The binder covers a patch of strands and adjoining loops on the capsid cement protein of Deinococcus radiomollis. Much of this surface is hydrophobic, with polar and acidic side chains along a strand near the N-terminus.

Target sequence: MIYEKIIQEDTFPVAPGADLSAAQFKLVSLNASSQLVLANATSPILFPVLDNQRPFYGPGTPPTPSQISLSVVLVGVAKVKTGGVIAAGDPITSDANGLAVKQTGTGYIVGYALYAAAVGDLVPLKLA

Starting design, a 68-residue minibinder: QNSSSKKKEKMIENMYRRVEEVAREHGLSEEKVESLRILVRRAKGFSESGLKVFKKVVERMMKKFILQ

Every structure and binding outcome here comes from computation, not from experiment.

At the start, the binder's helix 2 lies against target L74 and V75, and the following loop meets target I45, F47 and Y108. Helix 3 runs from target L30 and I45 past F12 to D10 and Q8. Each round mutates the running best and is judged against it.

## Round 1: R60->Y

R60->Y, in helix 3, decreases predicted affinity. The arginine lies against target D10, forms a salt bridge with it and hydrogen-bonds to the backbone of target T11. The tyrosine variant has no reliable pose, but losing the positive charge beside an aspartate is a likely cost. The starting design remains the running best.

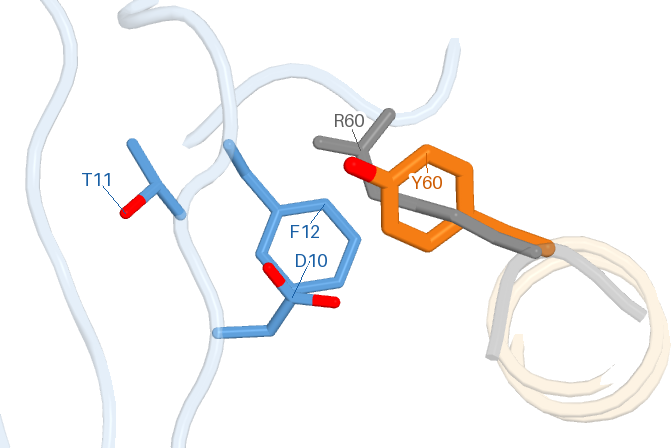
R60->Y, with the old side chain in gray, the new one in orange, and target D10, T11 and F12 in blue. Only one of the repeated predictions is pictured each time, with dashes for its possible hydrogen bonds; the text goes by what most predictions agree on, which may be fewer bonds.

## Round 2: K56->I

With K56->I in helix 3, predicted affinity is essentially unchanged. The lysine only grazes target A32 and S34, and isoleucine just brushes S34, while binder R60 stops packing against target D10. Position 56 seems too peripheral for a hydrophobic group to help, and lysine stays.

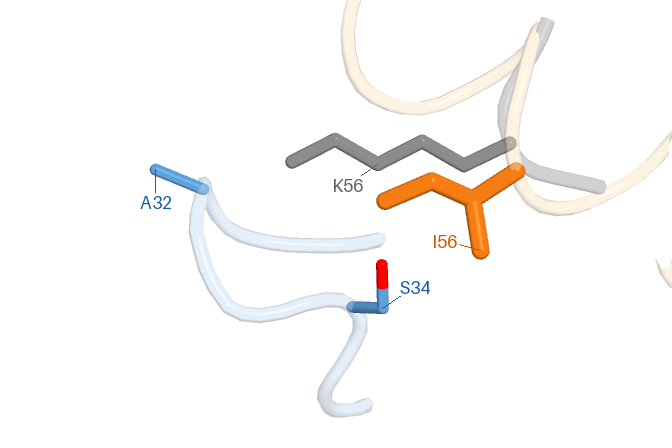
K56->I beside target A32 and S34.

## Round 3: V53->F

Predicted affinity decreases with V53->F, also in helix 3. Valine rests on target L30 and I45, whereas the phenylalanine variant cannot be placed with confidence. Both side chains are hydrophobic, so the size or shape of the ring is the more probable difficulty. The mutation is dropped.

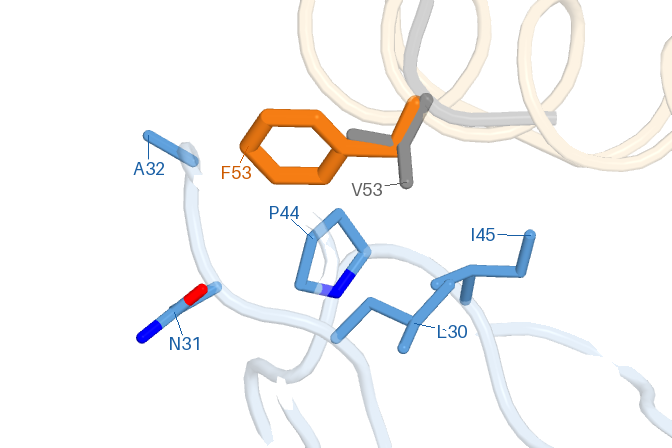
V53->F among target L30, N31, A32, P44 and I45.

## Round 4: R42->M

In helix 2, R42->M lowers predicted affinity. The arginine hydrogen-bonds to target Y108 and the backbone of target L46 and L74, and lies against target F47, L127 and A128. No dependable pose emerges for methionine, which could offer packing but cannot donate those hydrogen bonds. Arginine is retained.

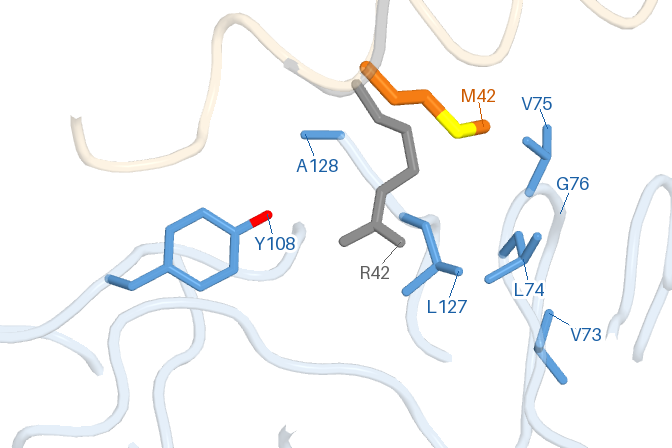
R42->M laid onto the earlier design's pose, near target L74, V75, Y108, L127 and A128.

## Round 5: V53->L

V53->L increases predicted affinity and becomes part of the running best. Leucine keeps the contact with target I45 but leaves L30, and binder F54 now reaches I45 too. Binder R42 loses its hold on target F47 and the L46 backbone, and binder M61 leaves target Q8. Better packing around I45 may outweigh these losses, though the contacts alone do not explain the gain.

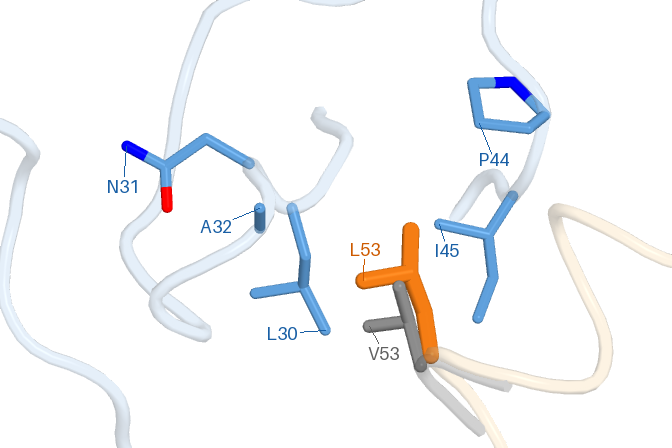
V53->L with target L30, N31, A32, P44 and I45.

## Round 6: R42->K

R42->K brings a decrease in predicted affinity and is set aside. In the running best, arginine hydrogen-bonds to target Y108 and the backbone of target L74 and A128, while packing against L127 and A128. The lysine variant's placement is uncertain. Since lysine keeps the charge, this result and the methionine one point to the guanidinium group, whose flat shape donates hydrogen bonds in several directions.

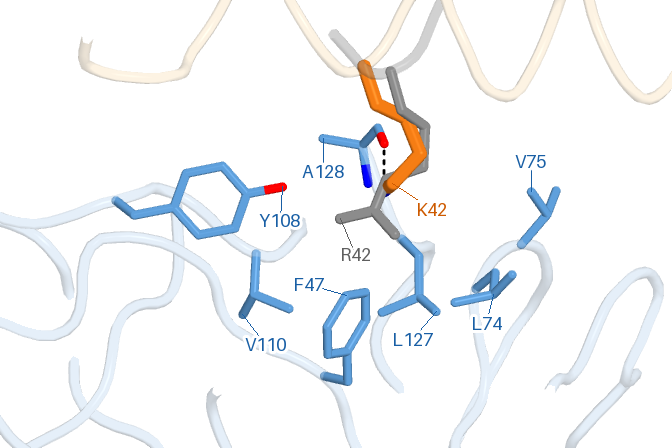
R42->K surrounded by target F47, L74, Y108, L127 and A128.

## Round 7: M61->L

Predicted affinity increases with M61->L, late in helix 3, and the mutation is carried forward. Methionine lay against target D10, whereas leucine lies against target Q8. Binder F65 also gains Q8 and binder V57 gains target F47, although the backbone hydrogen bond from binder S35 to Q8 disappears. The shorter, branched side chain may let the helix settle more closely.

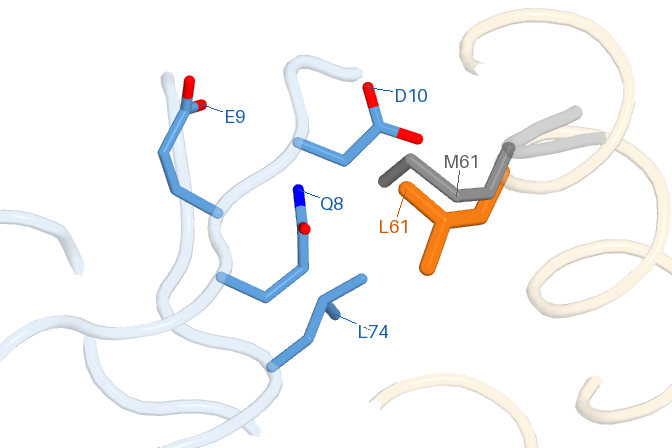
M61->L near target Q8, E9, D10 and L74.

## Round 8: S35->I

S35->I, in helix 2, raises predicted affinity. Serine scarcely reaches target I7, Q8 and V75, while isoleucine packs against I7 and Q8. The gain plausibly comes from covering nonpolar surface on this strand that a small polar residue leaves exposed. Isoleucine joins the running best.

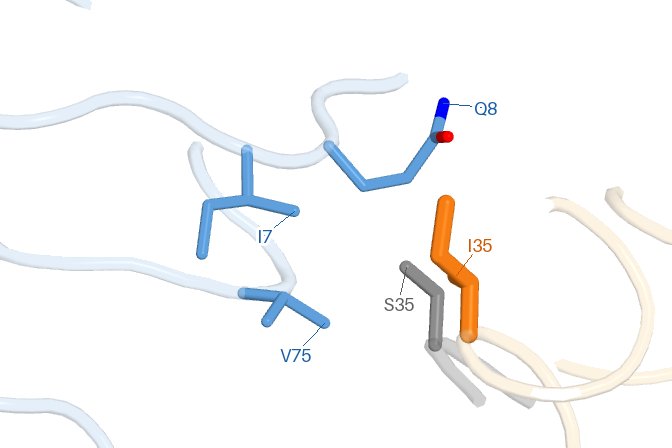
S35->I facing target I7, Q8 and V75.

## Round 9: L39->E

With L39->E in helix 2, predicted affinity decreases sharply. Leucine sits on target L74 and V75, and the glutamate variant yields no trustworthy pose. A carboxylate here would have to shed water against hydrophobic side chains that offer nothing in return, which probably accounts for the large loss. Leucine stays.

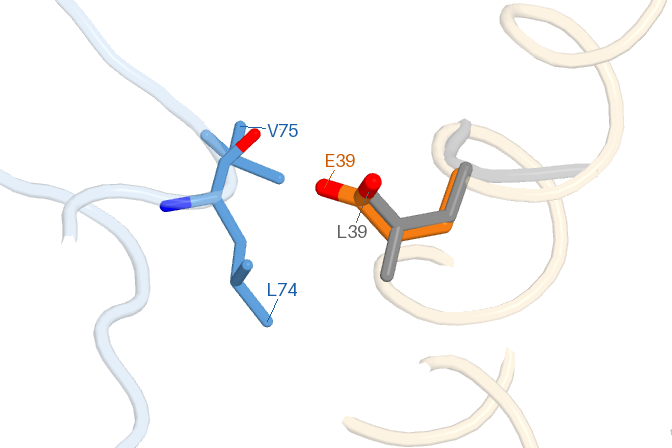
L39->E superposed on the earlier design's pose, with target L74 and V75.

## Round 10: L53->F

L53->F decreases predicted affinity and is not kept. Where leucine rests on target I45, the ring spreads across target L30, N31, A32, P44 and I45, so lost contact is not the explanation. Phenylalanine has now fared worse than both valine and leucine, suggesting that its bulk interferes with the seating of helix 3.

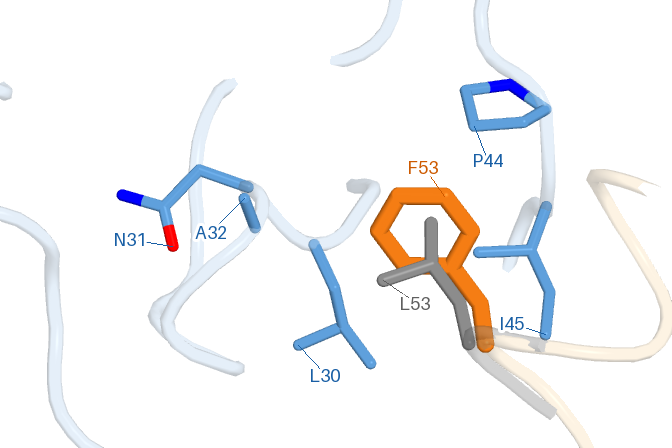
L53->F against target L30, N31, A32, P44 and I45.

## Round 11: I38->T

I38->T, in helix 2, leaves predicted affinity about where it was. Isoleucine packs against target V75, which the smaller, more polar threonine only skims. That contact appears to contribute little, perhaps because binder L39 also covers V75. The running best keeps isoleucine.

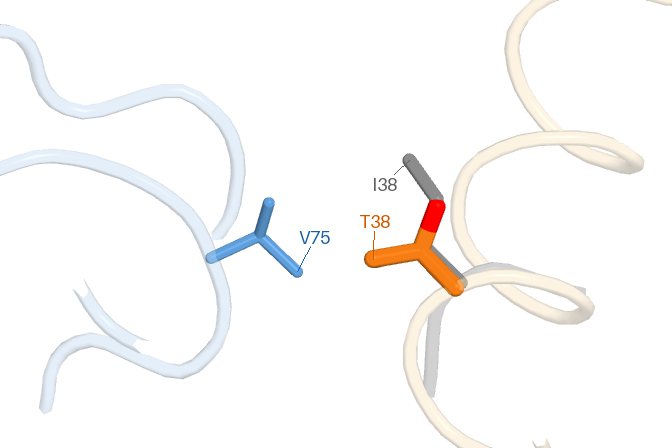
I38->T next to target V75.

## Round 12: I35->W

Predicted affinity falls steeply with I35->W. Tryptophan contacts target I7 and Q8 just as isoleucine does, but binder I38 comes off target V75 and binder R60 gains packing against target D10. The V75 loss alone is an unlikely cause, given round 11. The large indole may instead disturb how helix 2 sits, and isoleucine is retained.

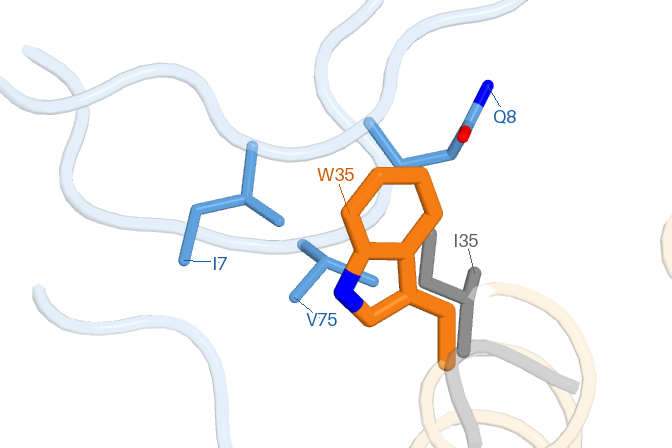
I35->W alongside target I7, Q8 and V75.

## Round 13: G50->A

G50->A, early in helix 3, increases predicted affinity and is adopted. Glycine makes only glancing contact with target P44 and I45. Alanine packs against target Y108, and binder L53 gains P44. The methyl group may fill a small gap, and alanine's greater helix propensity could also steady this end of the helix.

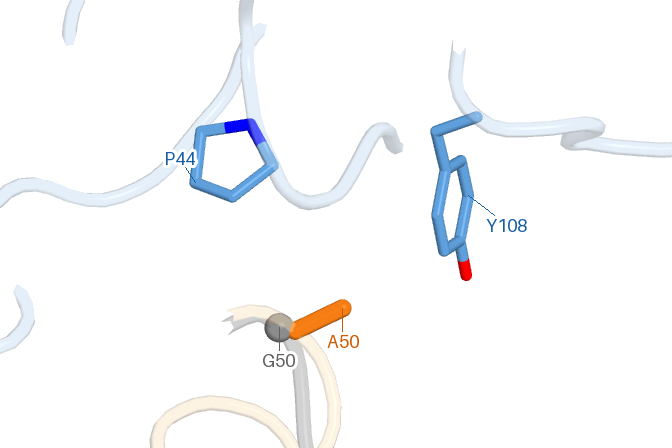
G50->A with target P44 and Y108.

## Round 14: F46->L

In the binder's loop, F46->L makes no appreciable difference to predicted affinity. Either side chain rests on target Y108, although with leucine binder F54 loses target I45. An aromatic ring seems unnecessary for this contact. Phenylalanine remains in the running best.

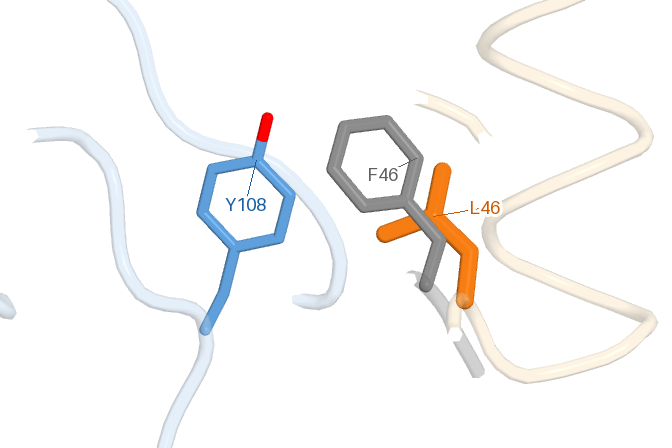
F46->L beside target Y108.

## Round 15: S49->L

Predicted affinity holds steady with S49->L in helix 3. Leucine packs against target P44, which serine hardly reaches. The added contact brings no evident benefit, possibly because it lies at the rim of the interface, and the mutation is left behind.

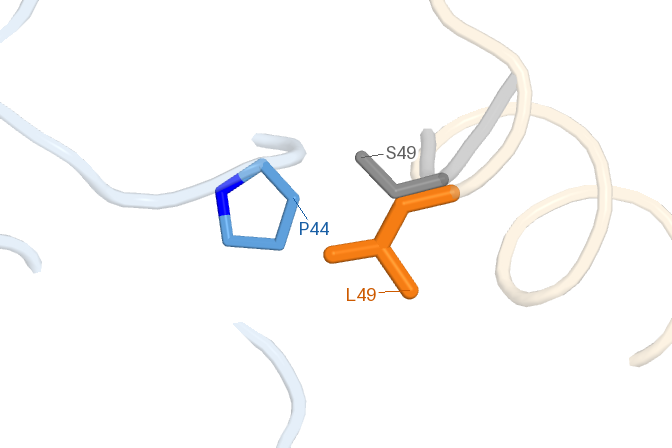
S49->L near target P44.

## Round 16: L61->F

L61->F causes a large decrease in predicted affinity. Leucine fits against target Q8, while the phenylalanine variant has no well-defined position on the target. Flexible methionine is accommodated here and leucine does better, so a broad, rigid ring may exceed the available room. Leucine is kept.

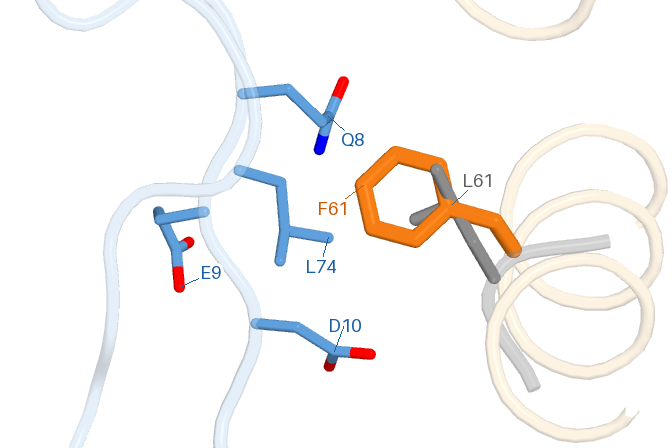
L61->F among target Q8, E9, D10 and L74.

## Round 17: K56->A

After K56->A, predicted affinity is much the same. In the running best the lysine hydrogen-bonds to the backbone of target A32, whereas alanine merely brushes target S34. A bond made by a flexible side chain in competition with water is probably worth little. Lysine stays.

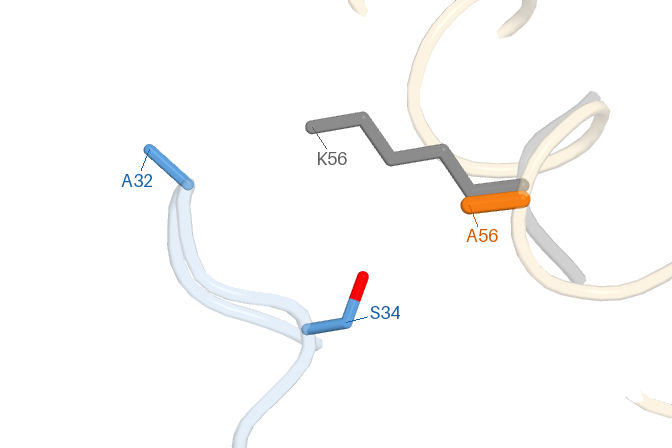
K56->A facing target A32 and S34.

## Round 18: S47->P and L53->V

Together, S47->P in the loop and L53->V in helix 3 increase predicted affinity, and both are carried forward. Serine had no lasting contact, but proline packs against target P44 and Y108. Valine meets target L30, A32 and I45, where leucine met P44 and I45.

The neighbors rearrange as well. Binder F46 moves from target Y108 to P44 and I45, binder A50 gains I45, and binder R42 stops packing against target L127 and A128. Proline may stiffen the loop while adding nonpolar contact. Valine did less well than leucine in round 5, but its surroundings have since changed, so neither mutation can be credited alone.

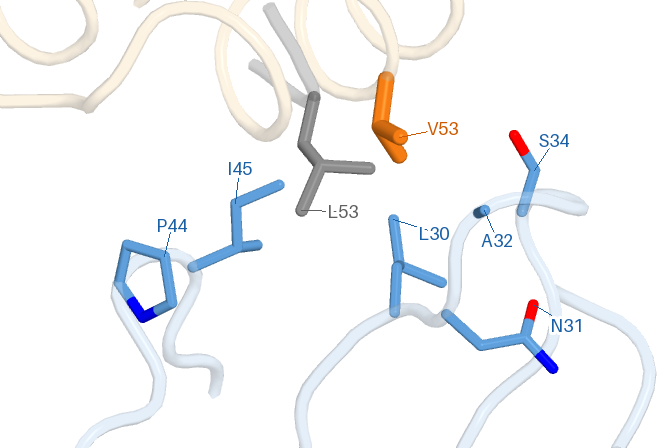
L53->V with target L30, N31, A32, S34, P44 and I45.

## Round 19: K56->F

K56->F leaves predicted affinity effectively unchanged and is not adopted. Lysine now only skims target A32 and S34, while the ring packs against S34. As with isoleucine and alanine, the substitution matters little, presumably because a small polar serine offers scant hydrophobic surface to bury.

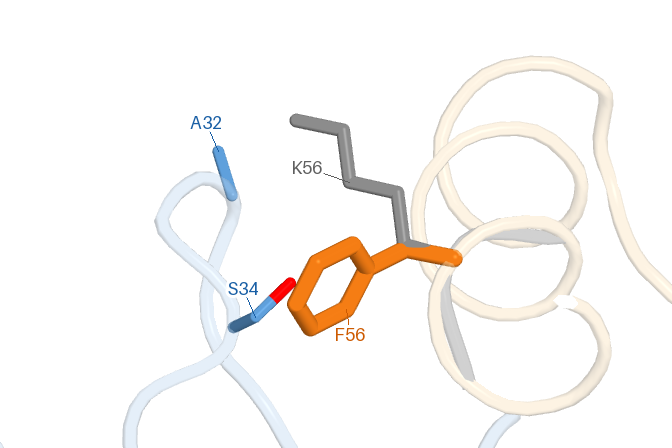
K56->F next to target A32 and S34.

## The final design

The overall best is the design from round 18: QNSSSKKKEKMIENMYRRVEEVAREHGLSEEKVEILRILVRRAKGFPESALKVFKKVVERLMKKFILQ

It carries S35->I, S47->P, G50->A and M61->L, with position 53 back at valine. Its predicted affinity is far higher than that of the starting design, and its interface is modelled with confidence.

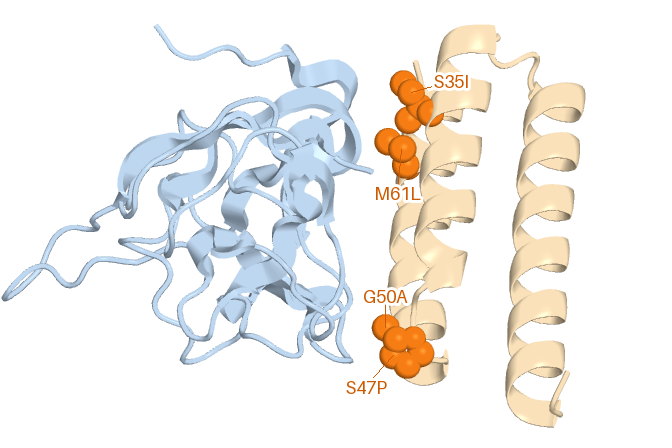
The whole final complex, with the target pale blue, the binder pale orange and side chains that differ from the start as orange spheres.

## What this target wants

The predictions favor a hydrophobic binder face held by specific polar anchors. Binder position 42 wants arginine, which in the final model hydrogen-bonds to the backbone of target L74 and A128, and neither lysine nor methionine replaces it. Binder R60 and K64 pair with target D10, though only R60 was tested. Binder L39 should stay hydrophobic over target L74 and V75.

Around these, the predictions prefer small or medium aliphatic side chains on the binder: isoleucine at 35 against target I7 and Q8, leucine at 61 against Q8, alanine at 50 by target P44 and I45, and leucine or valine at 53 over I45. Proline at binder 47 is favored in combination with V53. Binder F54, V57 and F65 complete the modelled face but were never varied.

The changes to avoid are large aromatics at binder positions 35, 53 and 61, a negative charge at 39, and loss of either anchoring arginine. The substitutions tried at binder 38, 46, 49 and 56 hardly move predicted affinity, even when they add contact.